User: Which surface of the target does this binder cover? The target is a thioredoxin family protein from Burkholderiales.

Target: MSQAPTVTPVAPDAPGWRVVCLCAAWCRVCEAYQPIFEALARRHPEVGFHWLDIEDEADVLGDLDVETFPCLLVMEGRCPRFFGPLLPQPEPLERLLAALRASPGGPPVVSLSAAWLAHFQSRS

Starting binder: GIKLKVEIKEKKGKPYAMVEIDPDTGVMFNLTNPDGFLKAIELLLELIPEKYGISKEEAAKELMKEFKKHRDKYKKYIDLILKILNLFAQ

This is the structural model for those sequences.
């Protein structure tokens, strides 16, 4: 057997996968997405799911511009592997997670602030 | 019937378009940034046909009807959105 599948399980001490939904409190389409996001979190207990209010947490957000909602940021450890809007349905995020986890180690797609990295470190 | 609703709300001097496809789903975008509304249009032309069983062409026409309602106040941005939607509406 020459090689295991490309998907590698996360070791207990390794940096894990995180999904951040970037939203504003006044955004009704984001509010409608939130129960879908929470249901996905329950289906993927090995992945950290986080909700970030772009106005309340502007210092954490830094220079990221969120132009279209709902907006998702997916991290592999400290590395942002995806930043952008998704269809507000369960399947697009699940497909994205599966694809990224099957091909780990890609380059960062944006720059994250030190405050962002500290904010999400050790959160679940 | 097709229940599209477009509302535009200003927050901190920026106009955001909130496009509700039904009470439970939609897309919101910054009206002033072409990269943002181009992506939103792509998403809407996937969502509306799936939700209502219509073509992307028909969805673009329905979106144009809703966006035209905001033309008086946001003419510059709405005219650009209408031009883009018209490419899909034939």
């Amino acid at each position: 057997m020459s090689q295991a599948p490309t998907v590698t399980p996360v070791a207990p001490d390794a940096p894990g996968w995180r999904v951040v939904c970037l939203c504003a409190a006044w955004c009704r389409v984001c509010e409608a997405y939130q129960p879908i996001f929470e249901a996905l979190a329950r289906r993927h207990p090995e992945v950290g799911f986080h909700w970030l209010d772009i106005e309340d947490e502007a210092d954490v957000l830094g220079d990221l511009d969120v132009e279209t909602f709902p907006c998702l940021l997916v991290m592999e450890g400290r590395c942002p592997r995806f930043f952008g809007p998704l269809l507000p349905q369960p399947e697009p995020l699940e497909r994205l997670l599966a694809a990224l986890r099957a091909s780990p180690g890609g380059p960062p797609v944006v720059s994250l602030s030190a405050a962002w990295l500290a904010h999400f470190q050790s959160r679940s | 019937g097709i229940k599209l609703k477009v509302e535009i709300k200003e927050k901190k001097g920026k106009p955001y378009a909130m496009v509700e496809i039904d009470p439970d789903t939609g897309v919101m975008f910054n009206l002033t940034n072409p990269d943002g509304f181009l992506k939103a249009i792509e998403l809407l032309l996937e969502l509306i046909p799936e939700k209502y069983g219509i073509s992307k062409e028909e969805a673009a026409k329905e979106l144009m009807k809703e966006f035209k309602k905001h033309r008086d106040k946001y003419k510059k941005y709405i005219d650009l959105i209408l031009k883009i939607l018209n490419l899909f509406a034939q």

Reply: Mostly loops. The binder's strands cover target W26 through V29 and E67 through F69, while its first helix lies along target P85 through Q89. Every structure and binding outcome here is a computer prediction, not a measurement. Each mutant is compared with the template, the best design so far.

User: Does A40Q+L47I make the binder less sticky?

Reply: Yes, far less, by prediction. Binder A40 only grazes target T68, while L47 rests against target L87, P88 and Q89. The mutant has no reliable placement, so crowding by glutamine or a poor isoleucine fit is only conjecture.

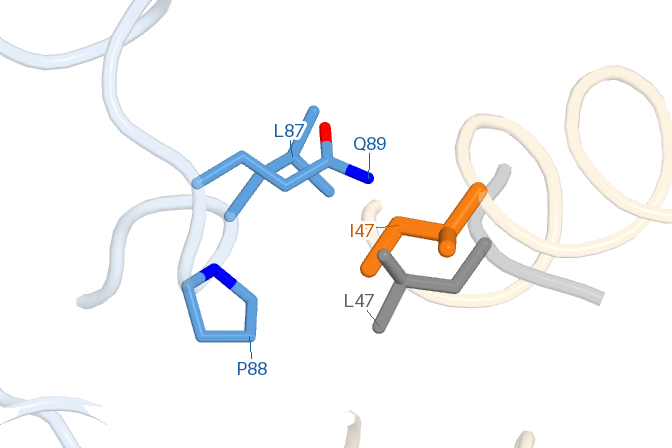
L47I near target L87, P88 and Q89, with the old side chain gray, the new orange and target residues blue. Each close-up shows one of several predicted models, with close polar atoms joined by dashes; the discussion ignores those that don't recur across predictions.

User: Is K39L+A40R expected to enhance or reduce affinity?

Reply: It is expected to reduce it sharply. Binder K39 normally lies against target P85, and the mutant finds no dependable arrangement. Again a long side chain replaces A40, suggesting limited room, though neither mutation is tested alone.

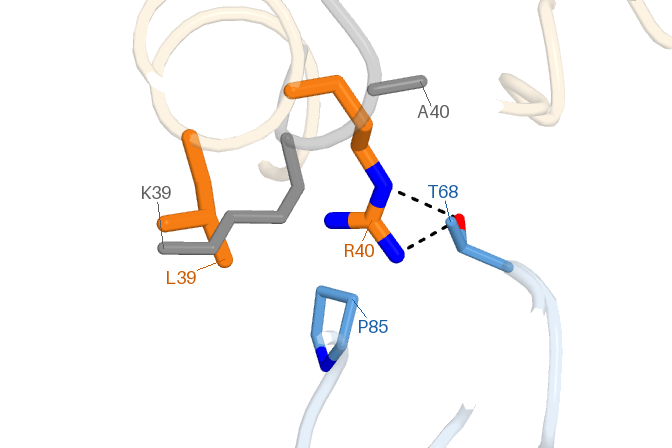
K39L+A40R near target T68 and P85.

User: Does E7Y+M28I gain or lose affinity?

Reply: It loses much of its predicted affinity. Binder E7 forms a salt bridge with target R28, which tyrosine cannot do. Binder M28 nestles against target W26, C27 and F69, where branched isoleucine may fit badly. The mutant's own contacts are uncertain.

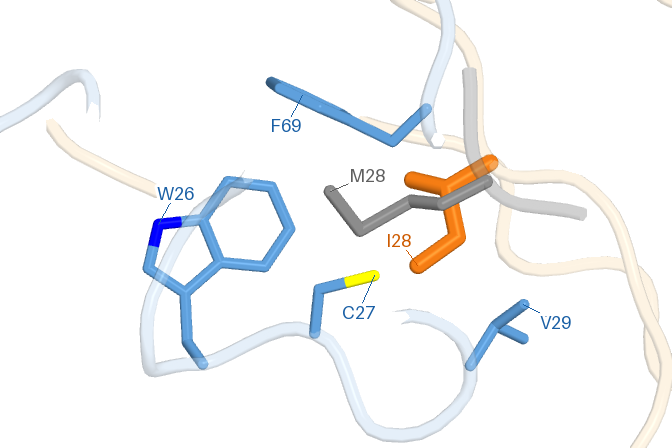
M28I near target W26, C27 and F69.

User: Is Y16F+E46R less sticky?

Reply: Yes, much less in the model. Binder F16 still touches target W26 and F69, but R46 loses glutamate's contact with target L87. Hydrogen bonds to target E67 and Q89 also vanish, despite a new salt bridge from binder K12 to target E55.

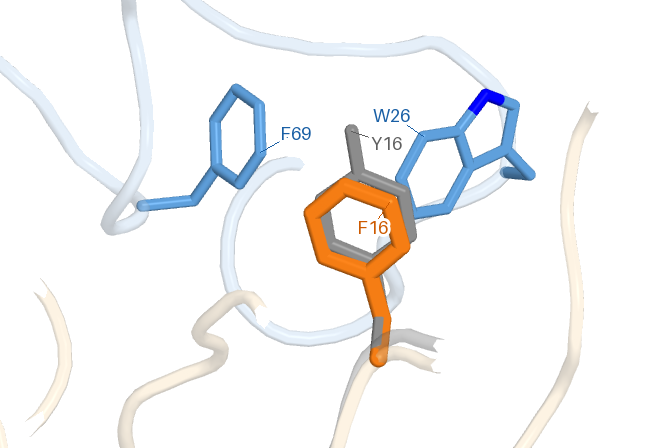
Y16F beside target W26 and F69.

User: Should E20Q+L47F enhance or reduce affinity?

Reply: A large reduction is expected. Neutral Q20 gives up the binder's salt bridge to target R28. Binder F47 keeps target L87 but loses P88 and Q89, so both charge pairing and packing may suffer.

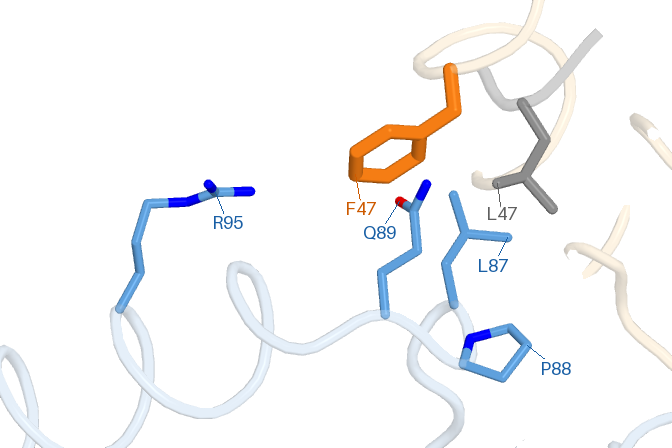
L47F near target L87, P88 and Q89.

User: Does M18W+M28R gain or lose?

Reply: Predicted affinity falls steeply, and no convincing complex emerges. Binder M18 normally covers target C27, R28 and V29, next to the patch under binder M28. Tryptophan's bulk or arginine's charge could spoil the fit these flexible, nonpolar methionines provide.

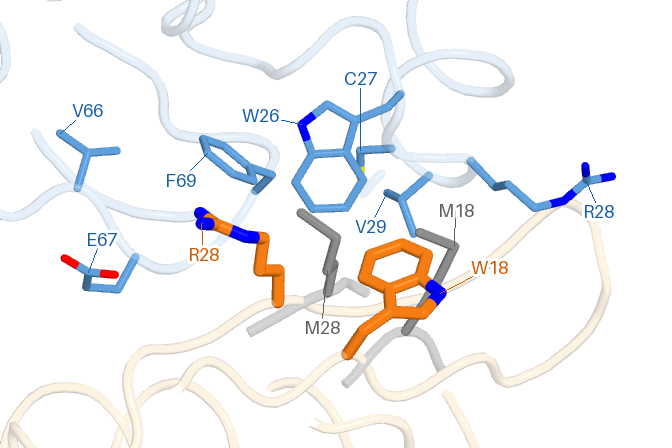
M18W+M28R near target W26, C27, R28, V29 and F69.

User: Does N30R+L47F lessen stickiness?

Reply: Yes, the model makes it less sticky. Binder R30 keeps its backbone bond to target E67 and trades the side-chain hydrogen bond for a salt bridge with target D65. Binder F47 again loses target P88, hinting that leucine fits better, and bonds to target T68 and Q89 disappear.

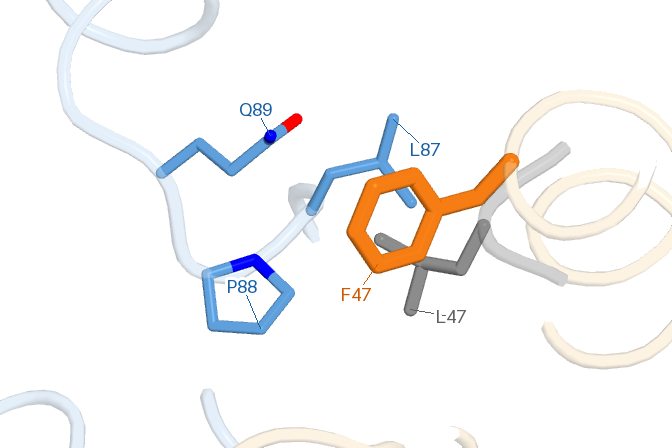
L47F beside target L87, P88 and Q89.

User: Is G26L+E50K enhancing or reducing?

Reply: It is expected to be strongly reducing, with no trustworthy placement. Binder G26 skims target V29, F69, P70 and P88, perhaps leaving no space for a side chain. Binder E50's hydrogen bond to target Q89 is also at stake.

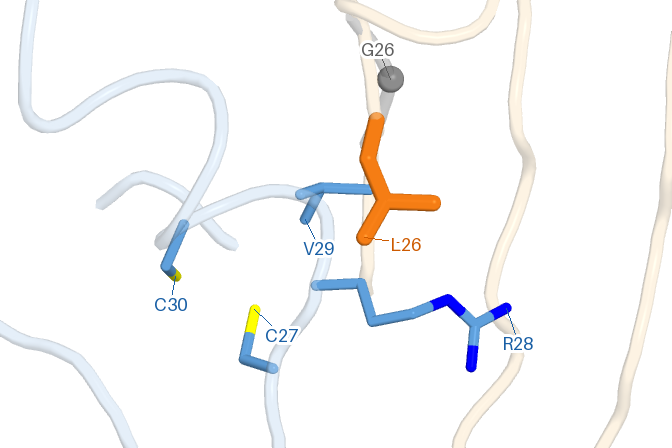
G26L, overlaid on the template's pose, near target C27, R28, V29 and C30.

User: Does K5Q+E20D gain or lose affinity?

Reply: Neither; predicted affinity is about unchanged, and the template stays. Binder Q5 removes a positive charge near target R28, while D20 preserves the salt bridge to it. The shorter acid apparently suffices.

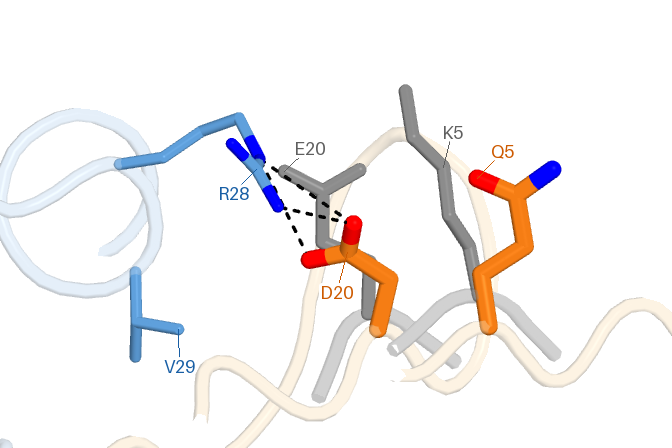
K5Q+E20D near target R28 and V29.

User: Is Y16M+K39Q less sticky?

Reply: Yes, markedly so in the prediction. Binder M16 still meets target W26 and F69, and Q39 keeps target P85 while adding a hydrogen bond to T68. These contacts don't explain the drop, though losing tyrosine's ring might matter.

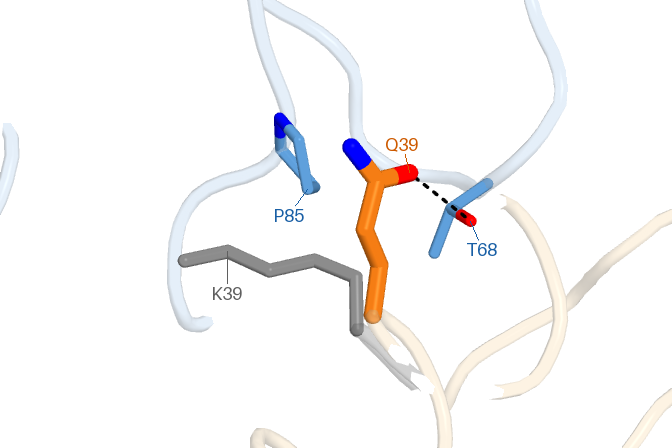
K39Q beside target T68 and P85.

User: Would Y16F+G26D enhance or reduce affinity?

Reply: A severe reduction is expected, with no credible docking. The binder loses a hydroxyl at 16, and aspartate at 26 brings bulk and charge where glycine skims nonpolar target residues. That fits a cramped site, but Y16F could share responsibility.

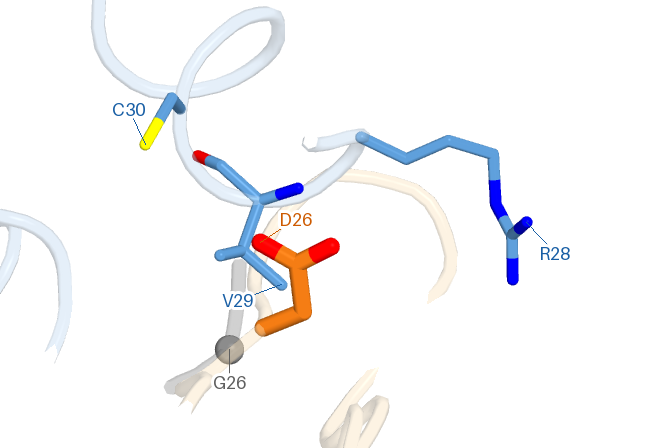
G26D, overlaid on the template's pose, near target R28, V29 and C30.

User: Does K11R+L43I gain or lose?

Reply: It gains predicted affinity and becomes the template. Binder R11 still lies against target W26 and adds a salt bridge to E55, while I43 retains leucine's contacts with target P85, L86 and L87. The bridge is a plausible cause, though isoleucine may contribute.

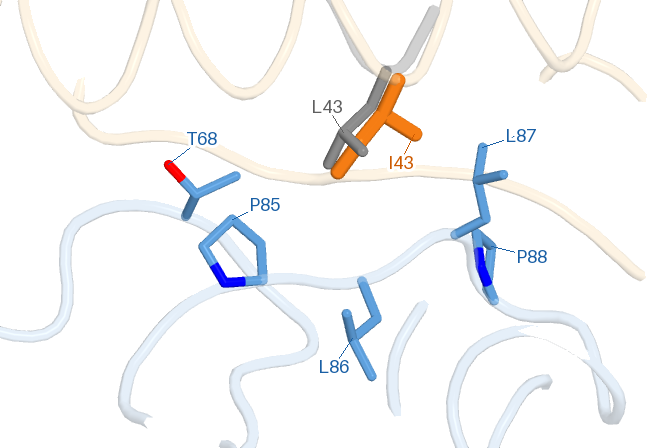
L43I against target P85, L86 and L87.

User: Does M28L+G36P make it less sticky?

Reply: Yes, far less, as modelled. Binder L28 keeps methionine's target partners, and P36 retains the backbone bond to target T68 while touching E67. However, binder N30 loses its side-chain bond to E67 and binder N33 its packing there, so proline may disturb its neighbors.

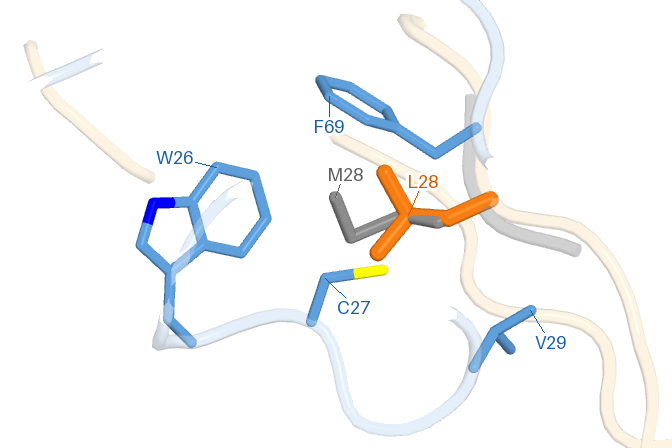
M28L near target W26, C27 and F69.

User: Is N33S+E50Q enhancing or reducing?

Reply: It is expected to be enhancing, and both mutations join the template. Binder S33 touches target E67 as asparagine does, and Q50 keeps the hydrogen bond to target Q89, which needs no charge. The unchanged partners leave the gain unexplained.

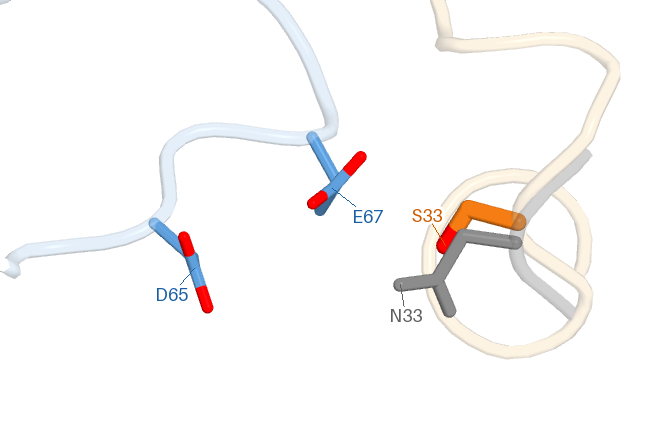
N33S near target D65 and E67.

User: Does K12A+Y16H gain or lose affinity?

Reply: It loses predicted affinity. Binder residue 12 is peripheral as either lysine or alanine, but H16 reaches only target W26, dropping F69. Binder R11's bridge to target E55 also breaks. Smaller, more polar histidine may cover this aromatic patch poorly.

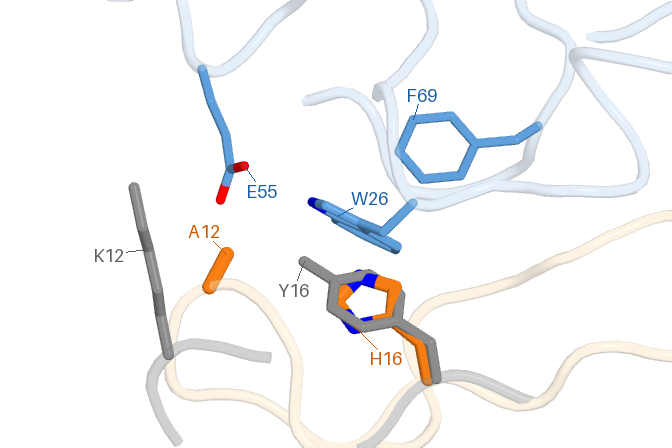
K12A+Y16H near target W26, E55 and F69.

User: Is D24E+I43V less sticky?

Reply: No, about equally sticky by prediction, so the template stands. Either acid at binder 24 merely brushes target A32. Binder V43 keeps target P85 and L87 but loses L86, and binder G36's bond to target T68 goes, apparently at little net cost.

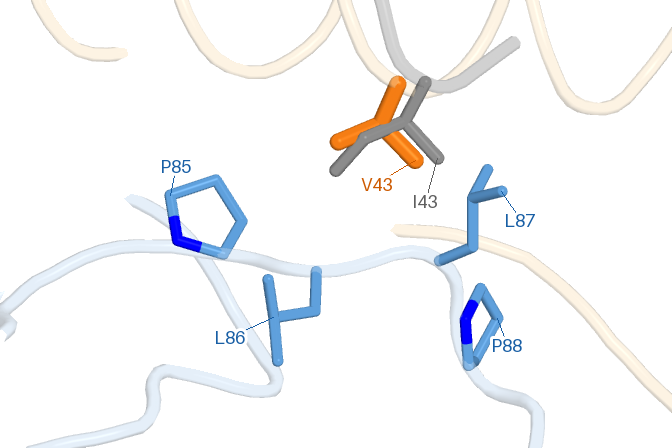
I43V near target P85, L86 and L87.

User: Should V27F+G36W enhance or reduce affinity?

Reply: It is expected to reduce it. Binder F27 turns valine's glancing contacts into packing on target T68, F69 and P85, and W36 spreads over target E67, T68, G84 and P85. Yet the backbone bond to T68 disappears, as does binder M18's contact with target C27. The added bulk may shift the binder.

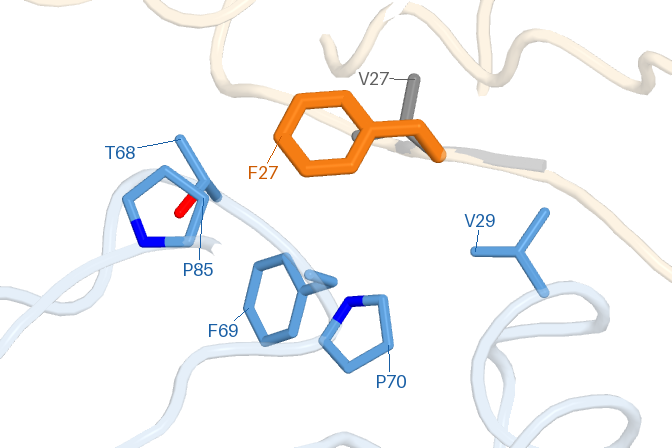
V27F near target T68, F69 and P85.

User: Which design comes out best?

Reply: The one carrying K11R+L43I+N33S+E50Q, predicted to bind far better than the start, with a confidently modelled interface.

Final binder: GIKLKVEIKERKGKPYAMVEIDPDTGVMFNLTSPDGFLKAIEILLELIPQKYGISKEEAAKELMKEFKKHRDKYKKYIDLILKILNLFAQ

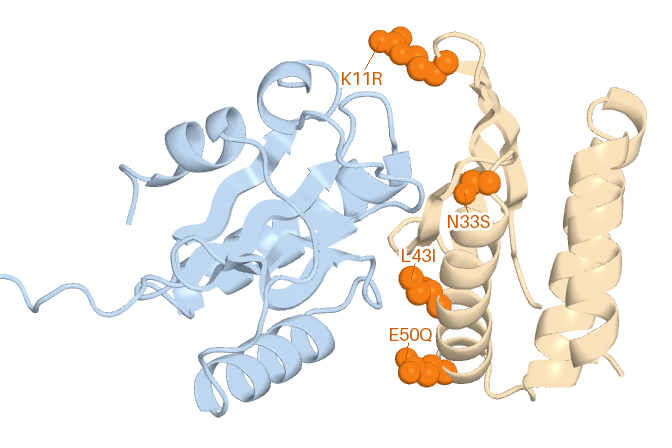
The final complex, with the target pale blue, the binder pale orange and side chains that differ from the start as orange spheres.

User: What does this target want from a binder?

Reply: The predictions favor tyrosine at binder 16 and methionines at 18 and 28, covering target W26 through V29 and F69, with the backbone at binder 28 and 30 bonded to target F69 and E67. They favor acids at binder 7 and 20 facing target R28, and arginine at 11 reaching target E55. Along target P85 through Q89, they favor aliphatic side chains at binder 43 and 47 and a hydrogen-bonding glutamine at 50, while serine suits 33 beside target E67.

Since all mutations come in pairs, individual preferences remain inferences. With that caution, the predictions argue against replacing the binder's Y16 or M28, putting a ring at 47, or enlarging G26, G36 and A40.